# Designing a minibinder for a Marinitoga diphosphokinase

The target is 2-amino-4-hydroxy-6-hydroxymethyldihydropteridine diphosphokinase from Marinitoga.

Target sequence: MSKKTKIIKVSDIYETEPWGFKDQDIFLNACVLIDTELTPEELLKLCKNIEKTLKRKHRFKWGPREIDLDILYYEDIILEKENLNIPHKHMFDRDFVIVPLNDISPNWKHPIFKKTVEERFNEINKDTIKKYEMEL

Starting binder: DDDDDDDDRDGGSAVFYMLISVSENDEDYLEDLFEDVSEEVKKLLKEEAEAAFDDDDDDAGDARLVILILILIFLRRYLRAIRRRRQ

Backbone model:
């Protein structure tokens, strides 16, 4: 029997500029809330497999291109492994994560920082983030 | 609580973040990515239809299909948005 996953909420899409050297590149950012029967480790393995599959197909035609799937949180667990950190180490440091995350999980409380997503959203500078309207 | 049935499943609610890097609204790249993800979805649906015997053990197959469909939805919506702006 395959394990089931259900989409609960999907954020709007936000454009941001990447930090650093490439000021002509644009990142498309979104967050998705799911209910899943996969464990955190199984979900990570799946996300990395999808990333590798899609990056490999595009590398020769388009050059290096990025598609990243990062787990931000899984329930309220704290998991610290060499290649898996839940909650994500930088989720509260990055405005391009906080803004879409607030669309779907404003009341989720970070188990380490003890702040909700909405509280963090109200602390950050949001001026550089551009939203595209989506119909759900 | 002594009720052993309260714990129905391992699992839970998770959020993942998706990032796609593009160069100045590179529509051609996004269309090609959309087609590649669509081919992965079609491949999974065909494998599911053909797997009468051997593939019941793949616990991650449903989740993979769900995530790929989400990527398709996001790419389609974004492609429509950039095309309207180019009017």
């Amino acid at each position: 029997m395959s394990k089931k996953t259900k989409i609960i909420k999907v954020s709007d899409i936000y454009e941001t500029e990447p930090w650093g050297f490439k000021d002509q590149d644009i990142f498309l950012n979104a967050c998705v809330l799911i209910d899943t029967e996969l464990t955190p480790e199984e979900l990570l393995k799946l996300c990395k497999n999808i990333e590798k599959t899609l990056k490999r197909k595009h590398r020769f035609k388009w050059g290096p291109r990025e598609i990243d799937l990062d787990i931000l949180y899984y329930e309220d667990i704290i998991l610290e492994k060499e290649n898996l950190n839940i909650p994500h180490k930088h989720m509260f440091d990055r405005d391009f994560v906080i803004v879409p995350l607030n669309d779907i999980s404003p009341n989720w409380k970070h188990p380490i920082f003890k702040k909700t997503v909405e509280e963090r959203f109200n602390e950050i500078n949001k001026d550089t983030i551009k939203k595209y309207e989506m119909e759900l | 609580d002594d009720d052993d049935d309260d714990d129905d499943r391992d699992g839970g609610s998770a959020v993942f973040y998706m990032l796609i890097s593009v160069s100045e609204n590179d529509e051609d790249y996004l269309e090609d990515l959309f087609e590649d993800v669509s081919e992965e979805v079609k491949k999974l649906l065909k494998e599911e239809a053909e797997a009468a015997f051997d593939d019941d053990d793949d616990d991650a197959g449903d989740a993979r299909l769900v995530i790929l469909i989400l990527i398709l939805i996001f790419l389609r919506r974004y492609l429509r948005a950039i095309r309207r702006r180019r009017q």

Every structure and binding outcome here is computed, and none is measured.

## The binder's strand and second helix

Problem: In round 1, how does the binder fare with A14->Y, L33->T and L70->Y? A14 rests on target Y74, L33 on target L54 and H58, and L70 on target I7 and V32.

Solution: It underperforms the parent, here the starting design, in silico. Y14 reaches target P40 and L43, and Y70 adds target V10, but T33 loses its contacts. The new rings may not make up for that lost leucine packing.

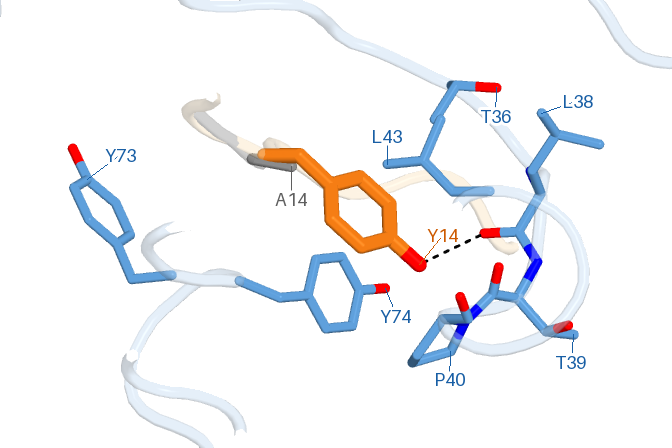
A14->Y near target P40, L43 and Y74, with the old side chain gray, the new one orange and target residues blue. These views use one predicted model apiece and draw its polar contacts as dashes; the text goes by what most predictions agree on, which may be fewer bonds.

Problem: What do S23->P, E24->V and F74->I do in round 2? S23 grazes the target, E24 pairs with target Q24, and F74 covers target V10, I13, A30 and V32.

Solution: Predicted affinity rises, and this design becomes the parent. V24 keeps the backbone pairing and adds packing on target D25 and I26, while P23 stays peripheral and I74 retains only target I13. Valine may suit a spot beside an acid and a hydrocarbon better than glutamate does.

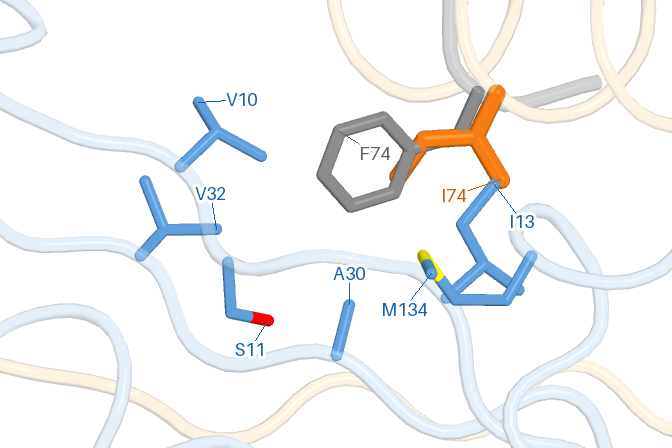
F74->I among target V10, I13, A30 and V32.

Problem: Round 3 brings Y17->R, L33->V and R77->E. Y17 lies among target N29, C31, L72, F96 and V97, while L33 and R77 contribute little. What follows?

Solution: The modelled interaction gets weaker. R17 forms a salt bridge with target D70, but loses target V97 and sits near the positive target R94. This largely nonpolar site probably prefers a ring to a charge. V33 stays marginal, and E77 reaches target Y132 and M134.

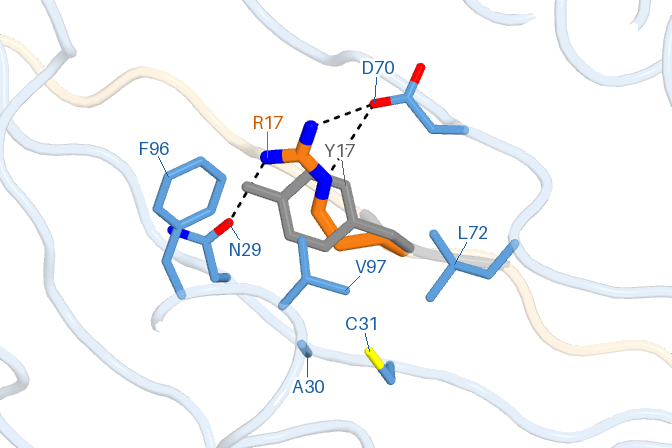
Y17->R beside target D70, L72, F96 and V97.

Problem: How does round 4 go with G12->H, G61->Q and I74->R? G12 hydrogen-bonds to target T36 and Y74, G61 skims the target's N-terminus, and I74 touches target I13.

Solution: The calculation strongly disfavors it. H12 packs on target Y74 and E75, Q61 finds no partner, and binder R64 loses target L46, N49 and T53. R74 still meets target I13, so a charge on nonpolar surface may be costly, as may replacing flexible loop glycines.

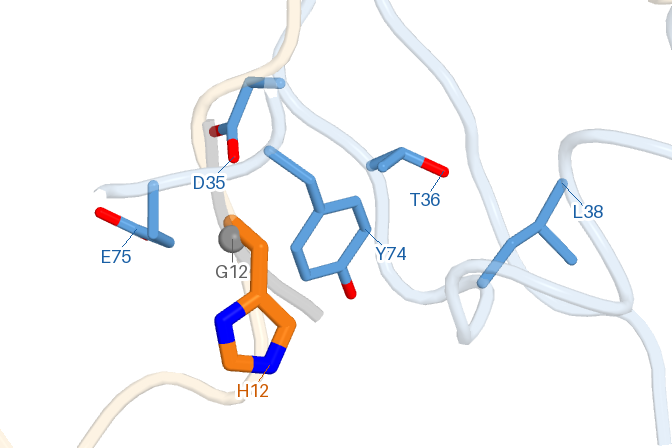
G12->H near target D35, T36, Y74 and E75.

## Along the paired strand

Problem: What comes of D4->V, G12->N, V15->R and F16->V in round 5? D4 is free and G12 bonds to target T36 and Y74. V15 nestles among target L33, Y73, L101 and I104, and F16 lies on target V32, I34 and L69.

Solution: The set is predicted to boost binding and is carried forward. The pose shifts, with the strand sliding by two residues: binder Y17 inherits the site of V15, and V16 takes that of A14, on target L43 and Y74. R15 pairs with the backbone of target E75, while V4 and N12 do little. The new register may be what helps, since it keeps arginine out of the nonpolar site.

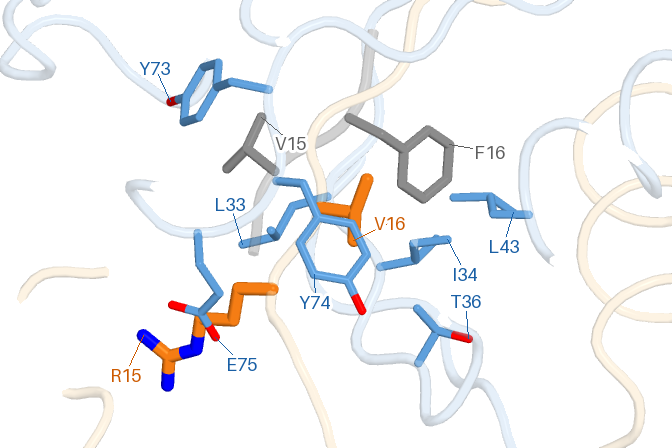
V15->R and F16->V near target L33, I34, Y74 and E75, with the old binder laid onto the new pose.

Problem: Round 6 tries N12->T, Y17->R and D59->N. Y17 now touches target L33, Y73, L101, I104 and S105, while N12 and D59 only brush the target. Does the prediction move?

Solution: Predicted affinity holds level, and the parent stays. R17 keeps much of the packing and hydrogen-bonds to target Y73 and S105, while T12 and N59 remain peripheral. Unlike the site in round 3, this one may accommodate arginine by offering its tip those particular partners.

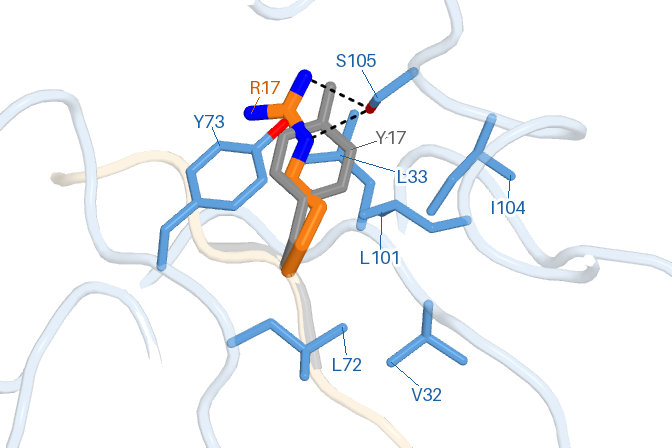
Y17->R among target L33, Y73, L101 and S105.

Problem: In round 7, what is the effect of M18->W, I71->T and I74->M? M18 contacts target I34 and L43, I71 target I67, and I74 target I13, L28 and A30.

Solution: Together they are predicted to diminish binding. W18 trades target L43 for V32, T71 loses its contact, and M74 adds target N29. Tryptophan may fit poorly here, or the smaller, polar threonine may loosen the helix's packing.

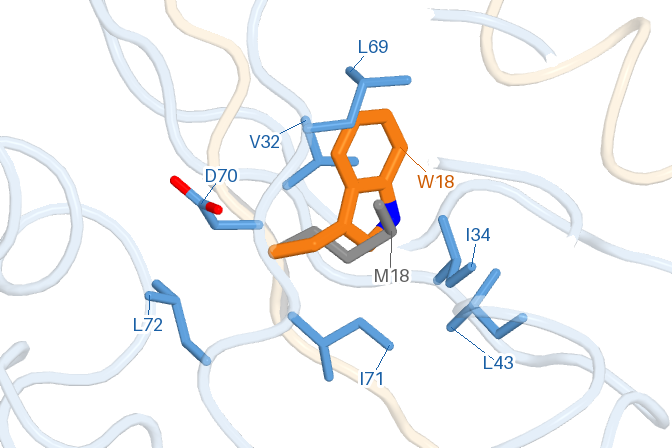
M18->W near target V32, I34 and L43.

Problem: How do R9->H, Y17->F and V22->I compare in round 8? R9 forms salt bridges with target D35 and E75, Y17 occupies the site by target L101, and V22 pairs with the backbone of target L28.

Solution: The design ties with the parent in silico and is set aside. F17 reproduces the tyrosine's contacts, I22 reaches target I67, and H9 loses the salt bridges. Neither those bridges nor the tyrosine hydroxyl appears essential.

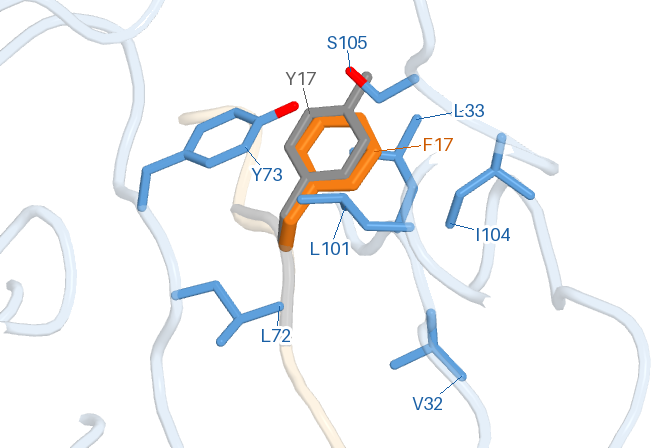
Y17->F beside target L33, Y73, L101 and I104.

Problem: Round 9 combines R9->Q, V22->E, V24->E and E40->Q. R9 bridges to target D35 and E75, V22 pairs with target L28, V24 rests on target I26 and L28, and E40 is free. What happens?

Solution: Predicted affinity falls. Both glutamates keep their backbone pairing, but E24 loses its packing on target I26 and approaches the like charge of target E15. Q9 and Q40 contribute little. Since round 8 tolerates losing R9, the new acids are the likelier cause.

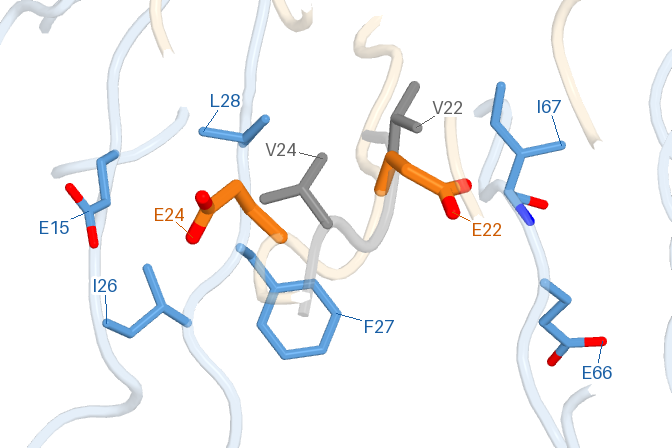
V24->E and V22->E near target E15, I26, L28 and I67.

## The helices and the adjoining strand

Problem: What do N12->R, A63->M, R64->H and L68->K yield in round 10? A63 touches target L38, and R64 lies on target L46 and I50 while hydrogen-bonding to target N49. N12 and L68 make only glancing contact.

Solution: The modelled interaction gets much weaker. M63 spreads onto target T5 and L46, H64 loses the bond to target N49, K68 has no partner, and R12 stays marginal. The lost bond, crowding at position 63 or a charge near target I50 could each contribute.

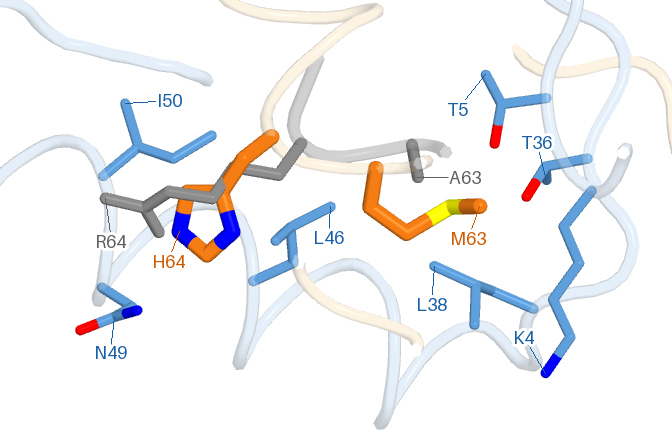
A63->M and R64->H beside target L38, L46, N49 and I50.

Problem: Where does round 11 land with D1->N, L19->N and A60->T? D1 is free, L19 touches target N29, L72 and F96, and A60 meets target K4.

Solution: The calculation has no preference, so the parent remains. N19 gives up target F96 but hydrogen-bonds to target N29 and the backbone of A30, plausibly an even exchange. T60 moves onto target L38 and L46, and N1 stays free.

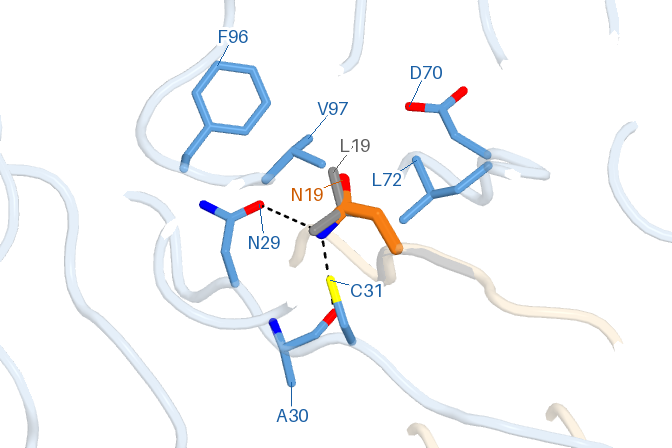
L19->N among target N29, A30, L72 and F96.

Problem: Round 12 introduces D1->E, V22->W and R64->V. D1 has no partner, V22 pairs with target L28, and R64 contacts target L46, N49 and I50. How does the design respond?

Solution: It underperforms in silico. W22 packs on target L28 and I67, but binder P23 and L33 lose that same isoleucine, which suggests crowding. V64 keeps the packing without the bond to target N49, echoing round 10. E1 remains free.

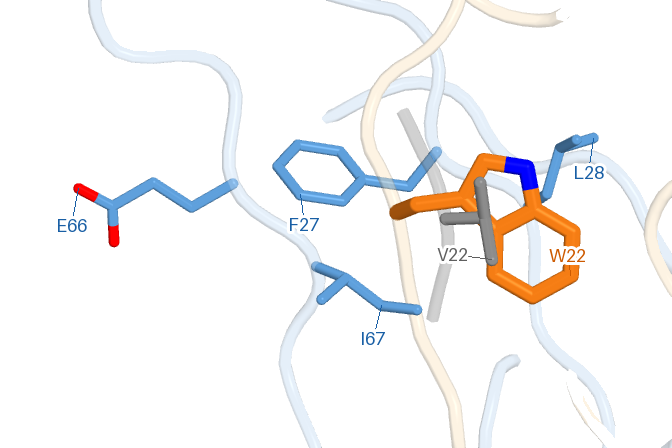
V22->W near target F27, L28 and I67.

Problem: What about V22->I, Y29->D and L68->Y in round 13? V22 offers only backbone pairing with target L28, Y29 leans on target W62, and L68 grazes target I50.

Solution: The calculation favors this design, and it becomes the parent. I22 reaches target I67, D29 hydrogen-bonds to target H58 and W62 beside K61, and Y68 covers target I50 and L54. Because V22->I also appears in the neutral round 8, the helix substitutions probably matter more.

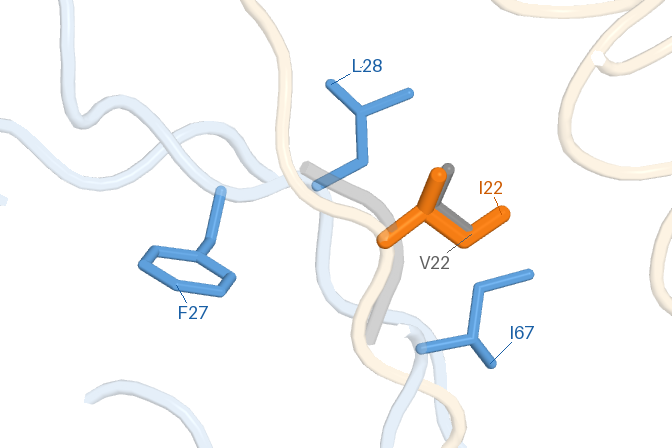
V22->I beside target F27, L28 and I67.

Problem: In round 14, what do N12->H, L19->N and D36->G change? N12 touches target E37, L19 target N29, L72 and F96, and D36 target H58.

Solution: Predicted binding is essentially unchanged, and none is kept. N19 again exchanges target F96 for hydrogen bonds, while H12 and G36 barely reach the target. The old contacts at binder positions 12 and 36 seem dispensable.

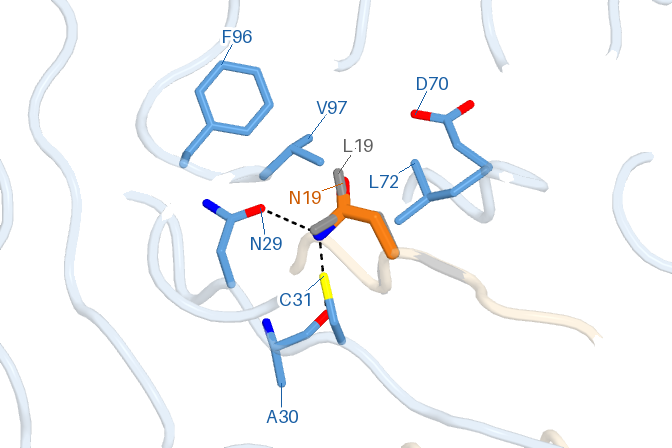
L19->N near target N29, A30, L72 and V97.

Problem: Round 15 makes I67->M, I74->L, Y78->R and R85->H. I67 sits on target L46, I50 and L69, and I74 on target I13 and A30. Y78 hydrogen-bonds to target E15 and, like R85, touches target Y132. What is the result?

Solution: The modelled interaction weakens. M67 keeps only target I50, R78 bonds to target Y132 instead of E15, and H85 loses contact. L74 preserves its predecessor's partners, so the cost probably comes from the other substitutions.

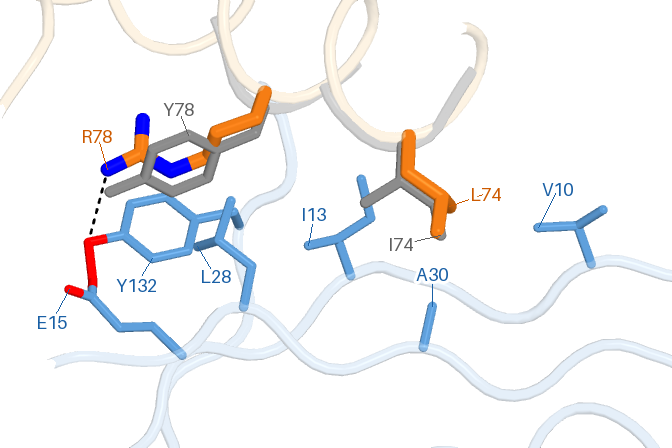
Y78->R and I74->L near target I13, E15, A30 and Y132.

Problem: How does round 16 turn out with D29->L, D36->N, E40->D and I82->Y? D29 engages target H58, K61 and W62, D36 touches target H58, E40 bridges to target K57, and I82 rests on target Y132.

Solution: These substitutions are predicted to diminish binding. L29 and N36 lose their contacts, D40 keeps the salt bridge, and Y82 merely skims target Y132, while binder Y78 loses target E15. Leucine cannot replace the hydrogen bonds of D29, which may explain much of the drop.

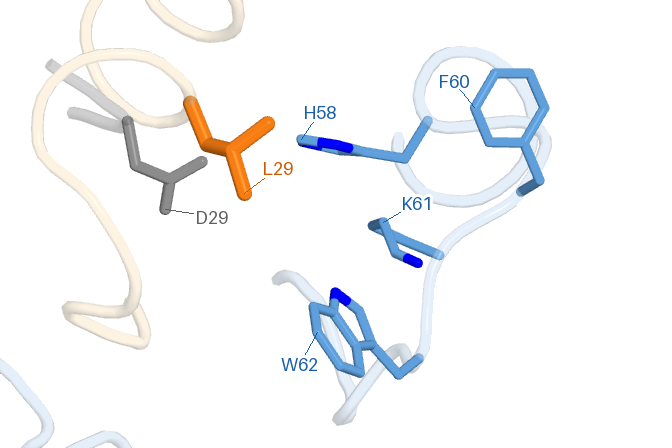
D29->L beside target H58, K61 and W62.

## The far end of the strand

Problem: What do S13->A, S21->M, D59->N and V66->N bring in round 17? S13 hydrogen-bonds to target D35 and S21 to target N29. D59 brushes target K3, and V66 lies on target T5 and I7.

Solution: Predicted affinity is about the same, so the parent stands. Both serine side-chain bonds disappear, but M21 spreads over target P18, F27 and F96, and N59 and N66 bond to the backbone of target K3 and T5. Gains and losses may cancel.

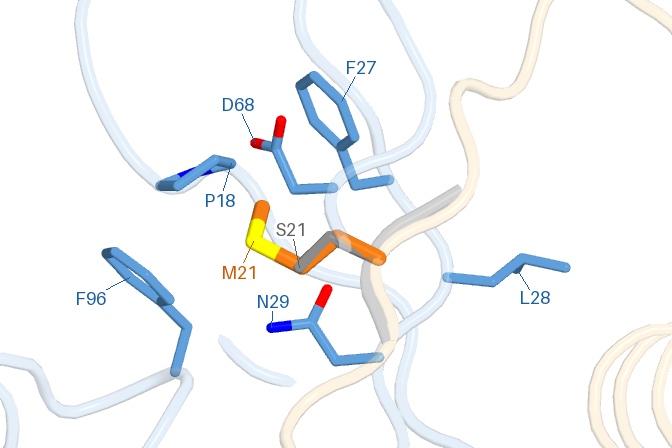
S21->M among target P18, F27, N29 and F96.

Problem: Round 18 tests P23->L, L30->V and D32->E. P23 contacts target F27, W62, R65, E66 and I67, while L30 and D32 hardly reach the target. What does the calculation say?

Solution: It finds no clear difference, and the parent is retained. L23 loses target W62, R65 and I67 but gains target F21 and a backbone bond to target E66, which proline, lacking an amide hydrogen, cannot donate. V30 and E32 add little, and the exchange looks even.

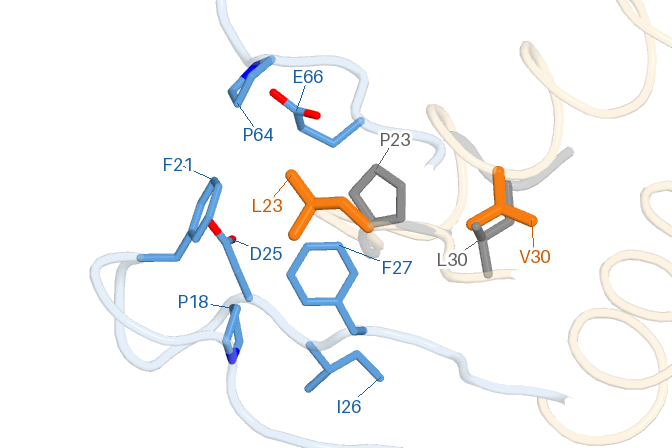
P23->L and L30->V, with target F21, F27 and E66.

## What the target wants

The best design comes from round 13 and far outperforms the start in silico. It carries S23->P, E24->V and F74->I from round 2, D4->V, G12->N, V15->R and F16->V from round 5, and V22->I, Y29->D and L68->Y.

Best binder: DDDVDDDDRDGNSARVYMLISIPVNDEDDLEDLFEDVSEEVKKLLKEEAEAAFDDDDDDAGDARLVIYILILIILRRYLRAIRRRRQ

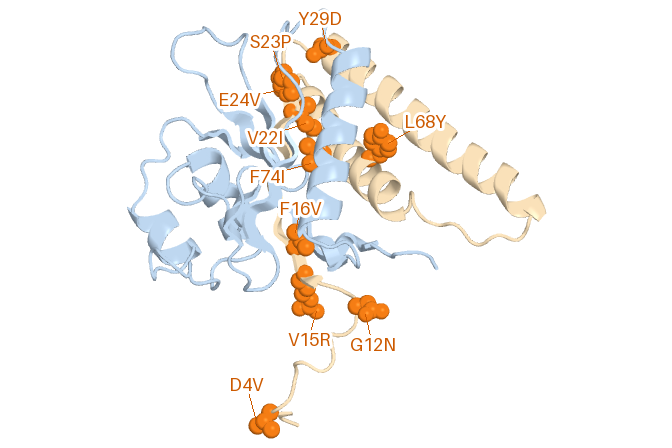
The whole final complex, with the target pale blue, the binder pale orange and side chains that differ from the start as orange spheres.

Substitutions always come in groups, so individual preferences are inferences. The predictions favor a binder strand, spanning roughly positions 14 to 24, that pairs with target backbone on both sides in the shifted register. They favor moderate nonpolar side chains at binder positions 16, 18, 20, 22 and 24. Binder position 17 accepts tyrosine, phenylalanine or arginine near target L101, and position 19 accepts leucine or asparagine.

On the binder's helices, the predictions favor D29 for hydrogen bonds to target H58 and W62, R64 for reaching target N49, and I67 and Y68 for covering the nonpolar surface around target I50. Isoleucine at binder positions 71 and 74 continues the packing, and binder Y78 bonds to target E15.

The disfavored designs suggest avoiding acids at binder positions 22 and 24, tryptophan at 18 and 22, charges at 68 and 74, and replacements for D29 or R64 that give up their hydrogen bonds. Added contacts alone do not reliably raise predicted affinity, so the side chain has to match the shape and chemistry of its site.